Optimizing a nanobody against a BFN domain-containing protein

The target is a BFN domain-containing protein from the Asgard group, and the sequence may be one domain of it.

Target sequence: MKPLLDYDFEVGPVVIDKEGATSAIILHLTPGEPVVFPAEFVADIGEKAGLVVMHHKDRVVKIFPVANEDIYLLRIEISDLSRNFLKQLNFAFNDAKLSDIIFTTGVCLRGERCYYECYFIPDQLVVTLNELEDSLKKIPGVSRVVLKKVS

Starting nanobody, the first parent, with each chain numbered sequentially: QVQLVESGGGSVQAGGSLRLSCAASGNTSILKEMGWFRQGPGKEREGVASIVIGSGRTYYTDSVKGRFTISQDNAKNTIYLQMNSLKPEDTAMYFCAGSDLPLGPFQRARLFDYWGRGTQVTVSS

This is the structural model for those sequences.
């Protein structure tokens, strides 16, 4: 079983390198207006749905093609980031078999307040979502747990 | 016990390159993540780059992305930091660090268990 923090991957689509490593366009972004991607971009992805994540710190929008739309956000607000906390967090994820993670990130604000977030598919969990949430809340150093389905 | 020994520091002009090495010895099987920190004059020690041992997942601070590359040679228990397009603000003492726990996005000095003595990198304009 991989440690929890070995799952801190940005997972994106496999790029098919036909004539180059990338393709690019310029799209104009107007609030409230739809953004339309070229049909060939969408066709090459091969999935009908995507998890769209706004990464606020970097001001980047990421799109993760998904076959399974049953996706949850787990956000853990950490008041005391320590090695012992990370060991307990790693154990809780492994114990619950939380392994199907699409995207994860973390940020620490001034002082010792940190956030860990992941977007995951719960199909492989061996506990209920409520049981997962309750176990995470018991870890010393956790100030809040948010667990909600992405809509 | 784990010991970490850095090498490869020195002086270069802006735009130049350096490659740092960190060799681990002792009970190296306990190391789950290794990385580089740096401390400039009058500044706090900050994370630069790290690598999860085995999987090879890497993390970089924003100011070095695209310029620095961390890599590992597990057969030699060694990590490397290739530093390209060096700037005067990269001037610092660079420290190798190790952890018996993967730290993910949390590259905080307090979370690392093992430290080298550091190697000086000086970038002149």
């Amino acid at each position: 079983m991989k440690p929890l923090l070995d799952y801190d991957f940005e997972v994106g689509p496999v790029v098919i390198d036909k004539e180059g490593a990338t393709s690019a366009i310029i799209l104009h972004l107007t609030p409230g207006e739809p953004v339309v991607f070229p049909a060939e971009f969408v066709a090459d992805i091969g999935e009908k749905a995507g998890l769209v994540v706004m990464h606020h710190k970097d001001r980047v929008v990421k799109i993760f093609p998904v076959a399974n739309e049953d996706i949850y956000l787990l956000r853990i607000e950490i008041s005391d980031l320590s090695r012992n906390f990370l060991k307990q967090l790693n154990f809780a994820f492994n114990d619950a078999k939380l392994s199907d993670i699409i995207f994860t990130t973390g940020v620490c604000l001034r002082g010792e307040r940190c956030y860990y977030e992941c977007y995951f598919i719960p199909d492989q969990l061996v506990v209920t979502l409520n049981e997962l949430e309750d176990s995470l809340k018991k870890i010393p150093g956790v100030s809040r747990v948010v667990l909600k389905k992405v809509s | 016990q784990v010991q970490l020994v850095e090498s490869g520091g020195g002086s270069v002009q802006a735009g130049g390159s350096l490659r740092l090495s960190c060799a681990a010895s002792g009970n190296t099987s306990i190391l789950k993540e290794m990385g580089w920190f740096r401390q400039g004059p009058g500044k706090e020690r900050e994370g630069v780059a790290s690598i999860v041992i085995g999987s090879g997942r890497t993390y970089y601070t924003d100011s070095v992305k695209g310029r620095f590359t961390i890599s590992q040679d597990n057969a030699k228990n060694t990590i490397y930091l290739q530093m390209n397009s060096l700037k005067p603000e990269d001037t610092a003492m660079y420290f190798c660090a190790g952890s018996d726990l993967p730290l993910g996005p949390f590259q905080r000095a307090r979370l690392f268990d093992y430290w080298g003595r550091g190697t000086q990198v000086t970038v002149s304009s």

Every structure here is a computer model, and every effect on binding is an estimate from such models that no experiment has tested.

1. This variant carries three substitutions: aspartate in place of Ser55, glutamine in place of Tyr59 and leucine in place of Asp113. It is predicted to be deleterious, so the parent stays as it is. In the parent, the binder's Asp113 packs against the target's Arg83 and forms a salt bridge with it, while Ser55 and Tyr59 have no steady contact with the target. The variant's modeled pose is too uncertain to show what replaces these contacts. With three changes made together, the cause stays open.

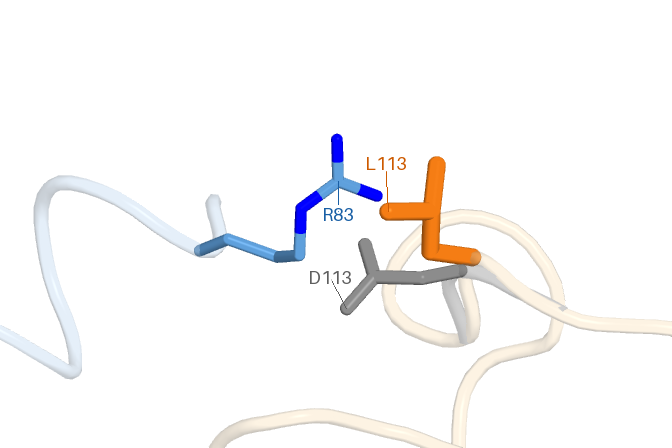
Leucine in place of the binder's Asp113, laid onto the parent's pose, with the old side chain gray, the new one orange and the target's Arg83 blue. Only one of the repeated predictions is pictured each time, with dashes for its possible hydrogen bonds; the text follows the consensus of the predictions, so the two can differ.

2. Here glutamine stands in place of Leu101, alone. Predicted affinity falls, and the parent is kept. The binder's Leu101 packs against Arg83, Leu86 and Lys87 of the target. The new contacts cannot be read with confidence, but glutamine is polar where leucine is greasy, so it probably packs less favorably beside Leu86. Since this is the only substitution, the predicted loss belongs to position 101.

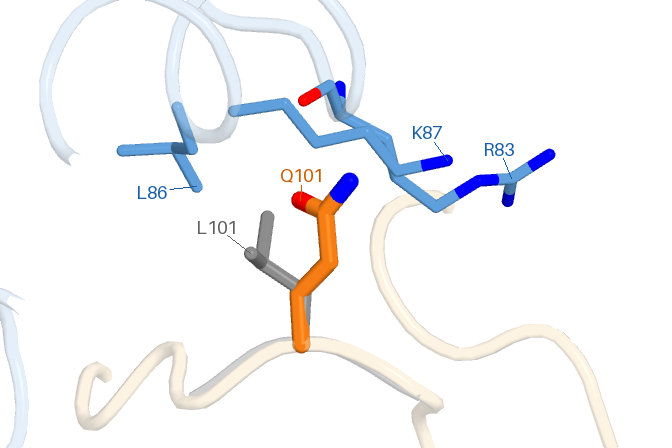
Glutamine in place of the binder's Leu101, laid onto the parent's pose, near the target's Arg83, Leu86 and Lys87.

3. Three neighbors change at once: methionine in place of Leu101, valine in place of Pro105 and leucine in place of Phe106. By the score, this variant is inferior to the parent, which remains in use. The binder's Phe106 has the broadest contact in the parent, touching the target's Ile78, Leu81, Leu86, Gly106, Cys108, Cys114, Tyr115 and Tyr116; Pro105 packs on Thr105 and Gly106. The variant's own contacts are not resolved. Leucine is smaller than phenylalanine and not aromatic, so it may cover less of this surface, though the trio does not isolate that effect.

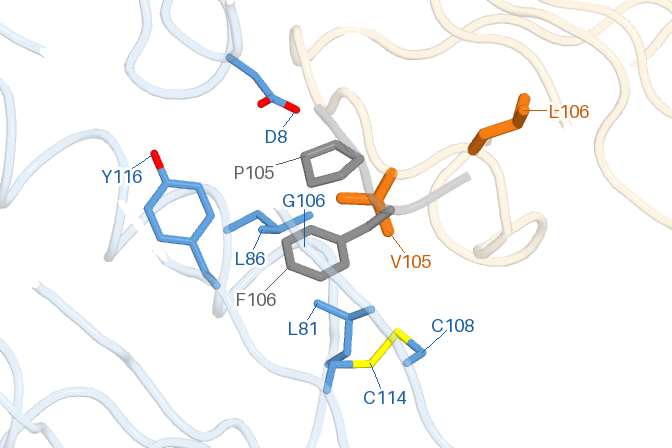
Leucine in place of the binder's Phe106 and valine in place of Pro105, laid onto the parent's pose, near target residues including Leu81, Leu86, Cys108 and Tyr116.

4. The substitutions are threonine in place of Arg57, histidine in place of Asp100 and valine in place of Pro105. The variant is predicted to bind more weakly, and none of them is carried forward. In the parent, the binder's Arg57 only grazes the target's Asp8, Asp100 has no steady partner, and Pro105 packs on Thr105 and Gly106. The model gives no dependable view of the replacements. Threonine removes a positive charge near the target's Asp8, which may cost something, but the three effects cannot be separated.

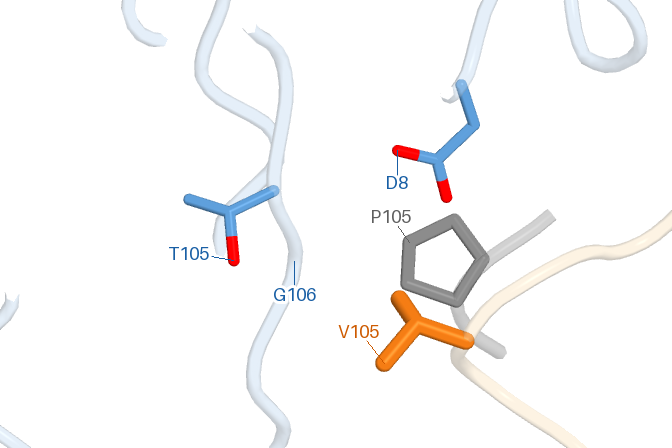
Valine in place of the binder's Pro105, laid onto the parent's pose, near the target's Asp8, Thr105 and Gly106.

5. This variant has threonine in place of Asp100, aspartate in place of Pro105 and phenylalanine in place of Leu111. The model rates it less likely to bind, and the parent is unchanged. The binder's Leu111 packs on the target's Leu81, Ser82, Arg83 and Leu86, and Pro105 again covers Thr105 and Gly106. How the new side chains sit is unclear. One possible reason for the loss is that aspartate puts a charge where the parent has a nonpolar proline, but the other two changes could matter as much.

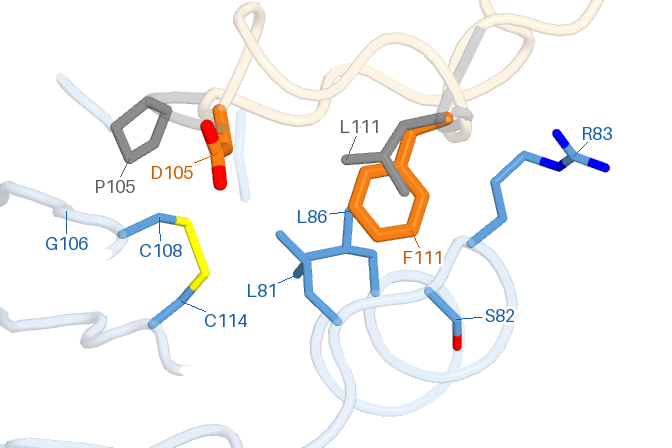
Phenylalanine in place of the binder's Leu111 and aspartate in place of Pro105, laid onto the parent's pose, near target residues including Leu81, Arg83, Leu86 and Gly106.

6. A single substitution puts methionine in place of Arg110. It is predicted to be deleterious, and Arg110 stays. In the parent, this arginine forms a salt bridge with the target's Glu112. Methionine has no charge and cannot form that pair, which probably accounts for at least part of the loss, although the variant's pose is too uncertain to confirm it.

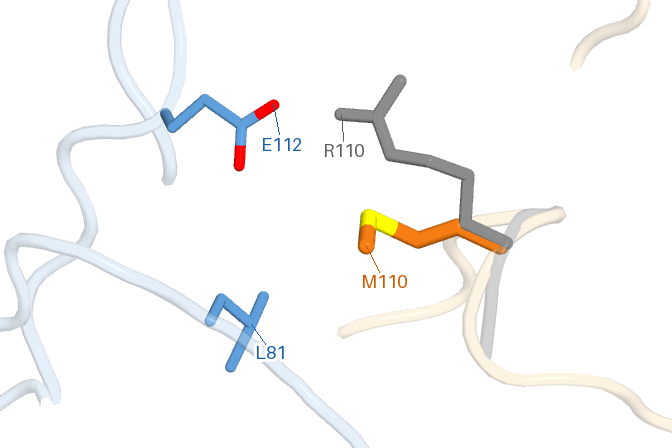
Methionine in place of the binder's Arg110, laid onto the parent's pose, near the target's Leu81 and Glu112.

7. Leucine in place of Asp113 now appears by itself. This variant is superior by the score and becomes the new parent. The binder's Leu113 still packs on the target's Arg83, but the salt bridge is gone. The contacts therefore show a loss and do not explain the gain; they suggest only that the charge pair is not essential here. The same substitution was part of the first variant, so the predicted harm there more likely comes from the changes at 55 and 59, or from the combination.

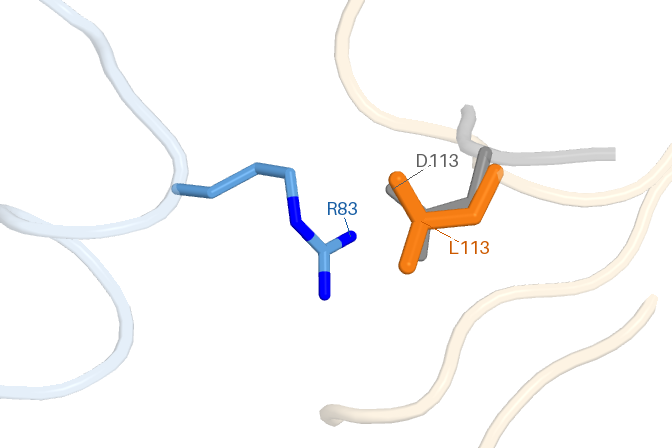
Leucine in place of the binder's Asp113, beside the target's Arg83.

8. The next variant combines glutamine in place of Glu33, glutamine in place of Arg108 and lysine in place of Arg110. Predicted affinity rises, and all three are carried forward. In this parent, it is the binder's Arg108 that pairs with the target's Glu112, while the side chain of Arg110 hydrogen-bonds to the backbone of Leu81. Lysine keeps that hydrogen bond. Gln108 gives up the salt bridge and only brushes Leu81 and Cys108, and position 33 has no steady contact before or after. Lysine probably suits position 110 because it is also positively charged and can hydrogen-bond, but which change brings the gain is unknown.

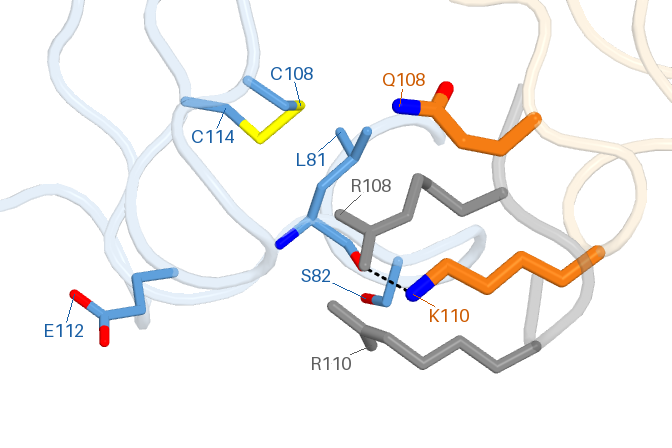
Lysine in place of the binder's Arg110 and glutamine in place of Arg108, near target residues including Leu81, Cys108 and Glu112.

9. Leucine replaces Ile53, lysine replaces Arg57 and phenylalanine replaces Leu111. Predicted affinity falls sharply, and the parent stands. The binder's Arg57 has been packing on the target's Thr104, with its side chain hydrogen-bonded to the backbone of Ile101; Lys57 holds neither contact. Phe111 adds contact with Leu81 but loses the hydrogen bond that the backbone of Leu111 makes to Arg83. The whole pose shifts, and the binder's Ser99 and Leu103 lose their contacts with Arg83 and Leu86. The bulk of phenylalanine may contribute to the shift, though the grouping leaves this unproven.

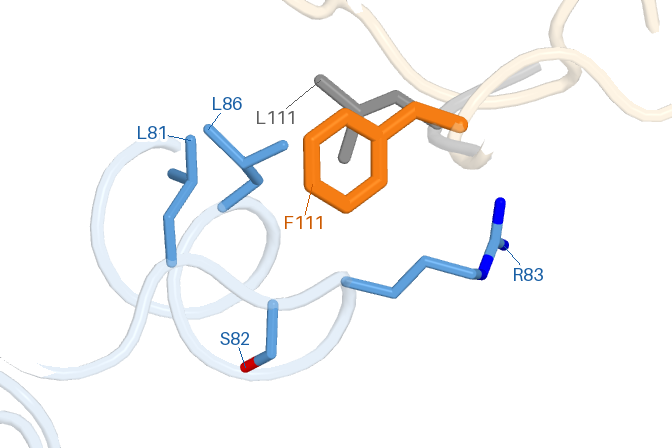
Phenylalanine in place of the binder's Leu111, near the target's Leu81, Ser82, Arg83 and Leu86.

10. Now the changes are aspartate in place of Gly56, phenylalanine in place of Arg57 and isoleucine in place of Leu111. The variant is predicted to bind much more weakly and is set aside. The binder's Phe57 packs on the target's Ile102 and Thr104, but its side chain cannot hydrogen-bond to the backbone of Ile101 as arginine's does, a likely part of the cost. Ile111 keeps its backbone hydrogen bond to Arg83 but no longer packs on Ser82 or Arg83. Ser99 also loses its hydrogen bond to Arg83, and position 56 touches nothing steadily.

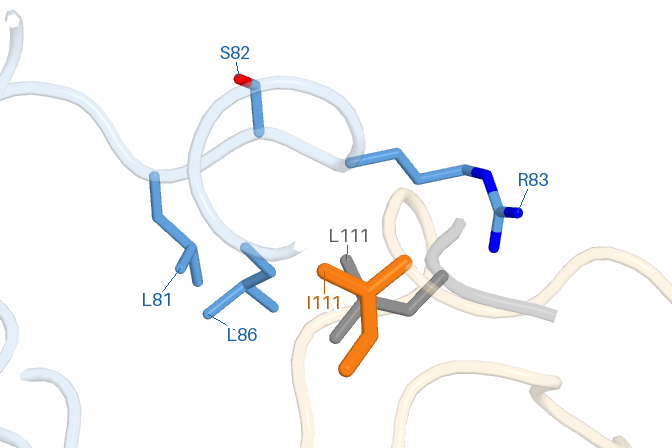
Isoleucine in place of the binder's Leu111, near the target's Leu81, Ser82, Arg83 and Leu86.

11. This variant places tyrosine in place of Arg57, alanine in place of Tyr59 and tyrosine in place of Phe106. By the model, it is far less likely to bind, and the parent is retained. In that parent, both Arg57 and Tyr59 of the binder pack on the target's Thr104, and Phe106 keeps its broad contact. No reliable new contacts can be described. Alanine is probably too small to replace the packing of Tyr59, but the large predicted drop belongs to the set.

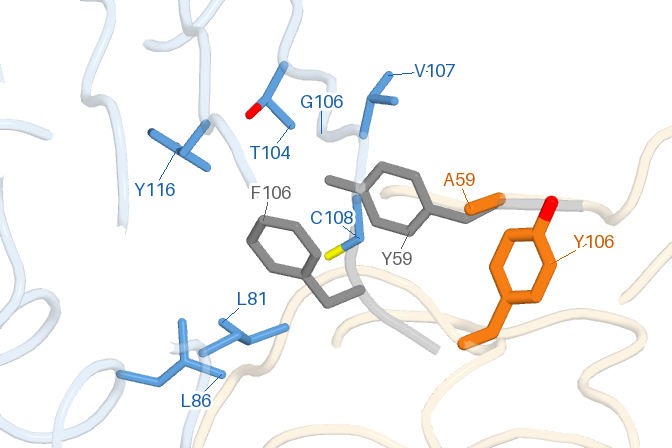
Tyrosine in place of the binder's Phe106 and alanine in place of Tyr59, laid onto the parent's pose, near target residues including Leu86, Thr104, Cys108 and Tyr116.

12. Asparagine in place of Arg57, proline in place of Gln108 and aspartate in place of Leu113 make up this variant. It is predicted to be strongly deleterious, and nothing is carried forward. The last change restores the starting residue at 113, where leucine alone was predicted to be better. Asparagine is shorter than arginine and uncharged, so it is unlikely to reproduce the contacts of Arg57 with the target's Ile101 and Thr104. The modeled pose is too vague to apportion the loss.

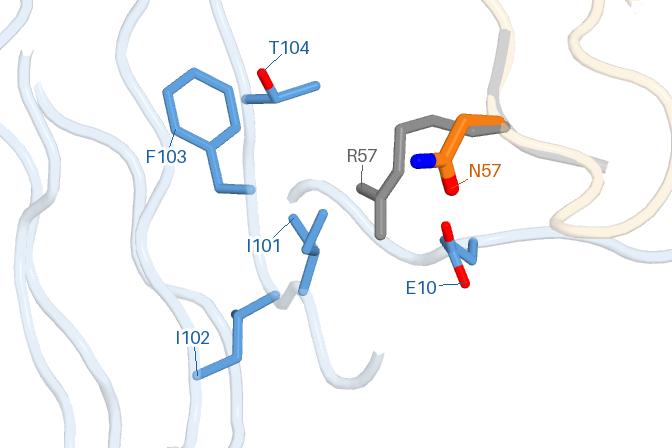
Asparagine in place of the binder's Arg57, laid onto the parent's pose, near target residues including Ile101, Ile102 and Thr104.

13. Phenylalanine replaces Tyr59, isoleucine replaces Gln107 and leucine replaces Gln108. The variant is predicted to be beneficial, and all three substitutions enter the new parent. The binder's Phe59 packs on the target's Thr104 just as tyrosine did, Ile107 has no steady contact, and Leu108 lightly touches Leu81 and Cys108, as glutamine did. The listed contacts are the same, so they do not explain the gain. A greasier side chain at 108 may simply suit these neighbors better.

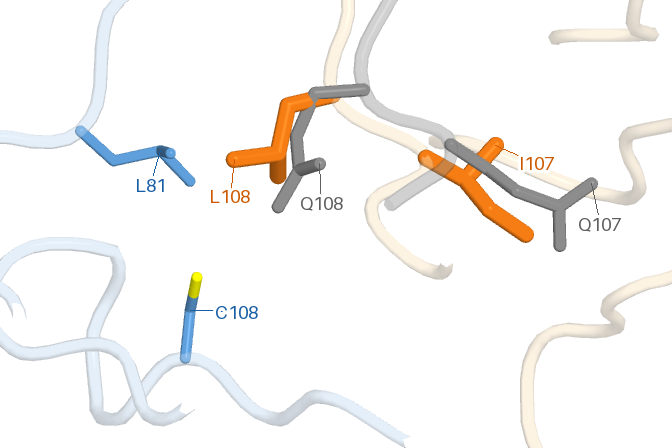
Leucine in place of the binder's Gln108 and isoleucine in place of Gln107, near the target's Leu81 and Cys108.

14. The trio here is glutamine in place of Leu103, leucine in place of Pro105 and isoleucine in place of Leu108. By the score, it is far inferior, so the parent stays. Locally little seems lost: the binder's Gln103 still packs on the target's Leu86, Ile108 makes the same light contacts, and Leu105 adds Thr104 to the contacts of proline. Elsewhere, Arg57 and Phe59 lose their packing on Thr104, and the backbone of Pro102 loses its hydrogen bond to Asn90. The larger leucine may compete for Thr104, but this remains an inference from a combined change.

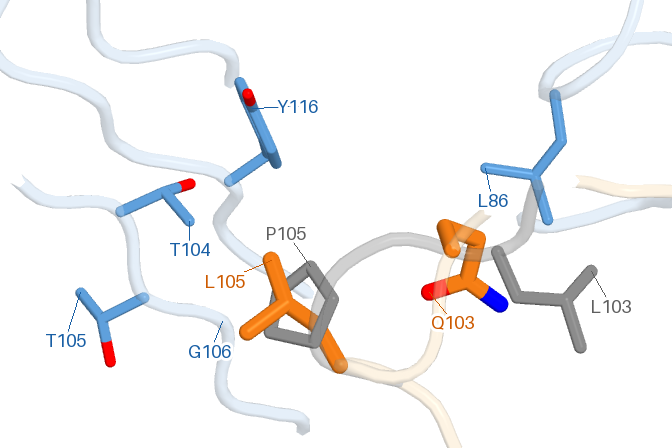
Leucine in place of the binder's Pro105 and glutamine in place of Leu103, near the target's Leu86, Thr104, Thr105, Gly106 and Tyr116.

15. Lysine in place of Ser99 is the only substitution. The variant is predicted to bind more weakly, and Ser99 is kept. The serine hydrogen-bonds to the target's Arg83, whereas the lysine merely skims Arg83 and Leu86. Two positive charges near each other repel, a probable reason for the loss. Leu103 and Phe106 of the binder gain some packing, on Leu89, Tyr116 and Val107, but Arg57 loses Thr104 and Pro102 its backbone hydrogen bond to Asn90.

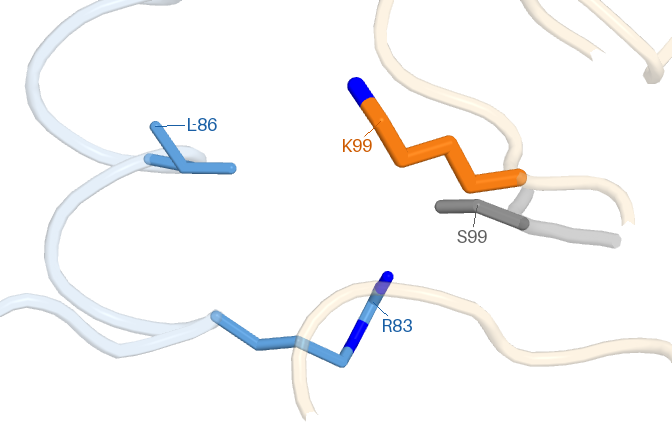
Lysine in place of the binder's Ser99, near the target's Arg83 and Leu86.

16. Phenylalanine in place of Leu101, asparagine in place of Pro102 and valine in place of Pro105 are tried together. Predicted affinity falls steeply, and the parent is unchanged. The binder's Phe101 keeps every contact of leucine, and Asn102 keeps the backbone hydrogen bond to the target's Asn90 but not the packing. Val105 packs on Thr104 and Thr105, leaving Gly106 and Tyr116. Arg57 and Phe59 again lose Thr104, perhaps because residue 105 now occupies it, and Lys65 loses its salt bridge with Asp58. No single change can be blamed.

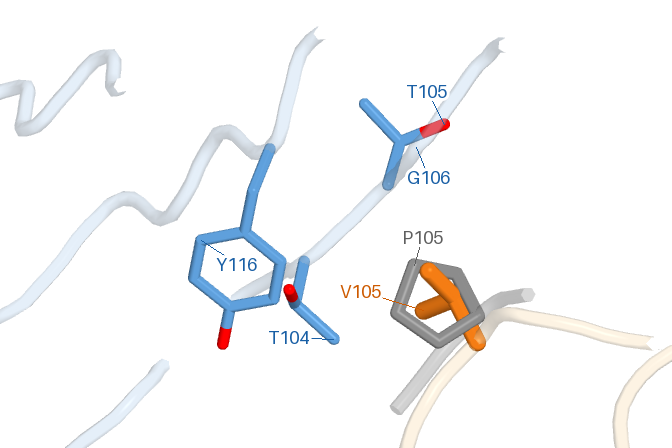
Valine in place of the binder's Pro105, near the target's Thr104, Thr105, Gly106 and Tyr116.

17. This variant has glutamate in place of Leu101, tryptophan in place of Phe106 and tyrosine in place of Lys110. It is predicted to be far worse than the parent, which is kept. Three established contacts are at stake: the binder's Leu101 on Arg83, Leu86 and Lys87 of the target, the wide contact of Phe106, and the hydrogen bond from the side chain of Lys110 to the backbone of Leu81. The replacements have no trustworthy pose. Tryptophan may be too large for the place phenylalanine fills, but the evidence does not single it out.

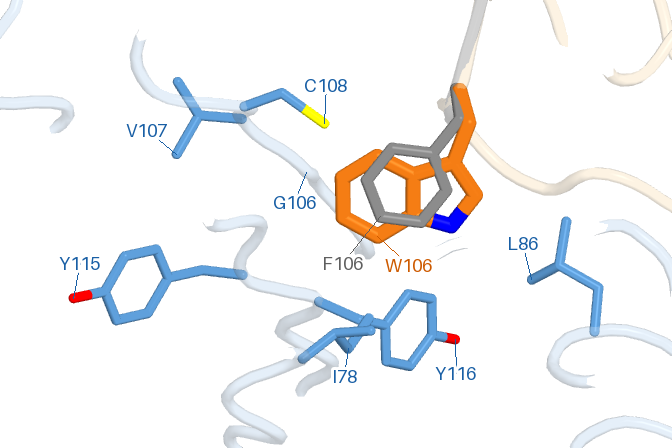
Tryptophan in place of the binder's Phe106, laid onto the parent's pose, near target residues including Ile78, Leu86, Cys108 and Tyr116.

The best design overall is the thirteenth variant, the last to become the parent. It differs from the starting nanobody by Gln33, Phe59, Ile107, Leu108, Lys110 and Leu113, and is predicted to bind far better, through an interface modeled with moderate confidence.

Final nanobody: QVQLVESGGGSVQAGGSLRLSCAASGNTSILKQMGWFRQGPGKEREGVASIVIGSGRTFYTDSVKGRFTISQDNAKNTIYLQMNSLKPEDTAMYFCAGSDLPLGPFILAKLFLYWGRGTQVTVSS

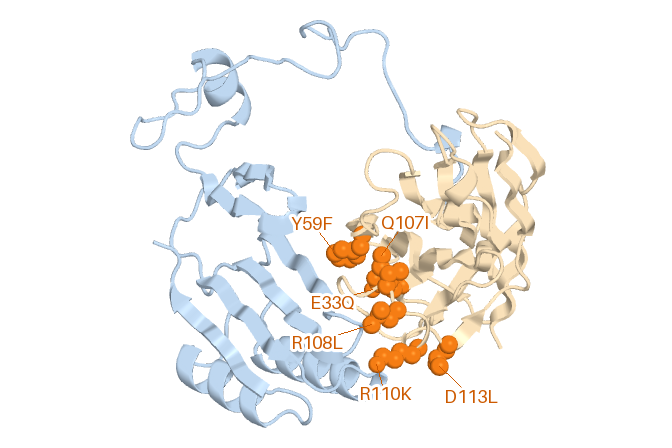
The whole final complex, with the target pale blue, the binder pale orange and the side chains that differ from the start shown as orange spheres.

What does this target want from a binder? The predictions favor a greasy center with a few well-placed polar contacts around it. Phe106 of the binder anchors that center against the target's Ile78, Leu81, Leu86, Cys108 and Tyr116, among others. Leucine, tyrosine and tryptophan there all appear in losing variants, though never alone. Leu101 is better supported, because glutamine alone is predicted to weaken binding. Leu111 and Pro105 also look worth keeping: every replacement tried at either belongs to a losing combination.

Around the target's Arg83, the predictions favor serine at 99 over lysine, and leucine at 113 over aspartate, each in a single-substitution test. An opposite charge facing an arginine is thus not always the better choice, while an added positive charge is best avoided. Position 110 seems to need a positively charged side chain that can reach the backbone of Leu81: methionine alone is predicted to be harmful, and lysine sits in an improved combination.

Near the target's Thr104, arginine at 57 and an aromatic residue at 59 are the favored pair. Five replacements for Arg57 all fall in losing groups, as do glutamine and alanine at 59, so this advice is consistent but not isolated. Leucine at 108 is favored more tentatively. The things to avoid are polar side chains at 101, loss of the positive charge at 110, and bulk at 105 that may disturb the contacts with Thr104.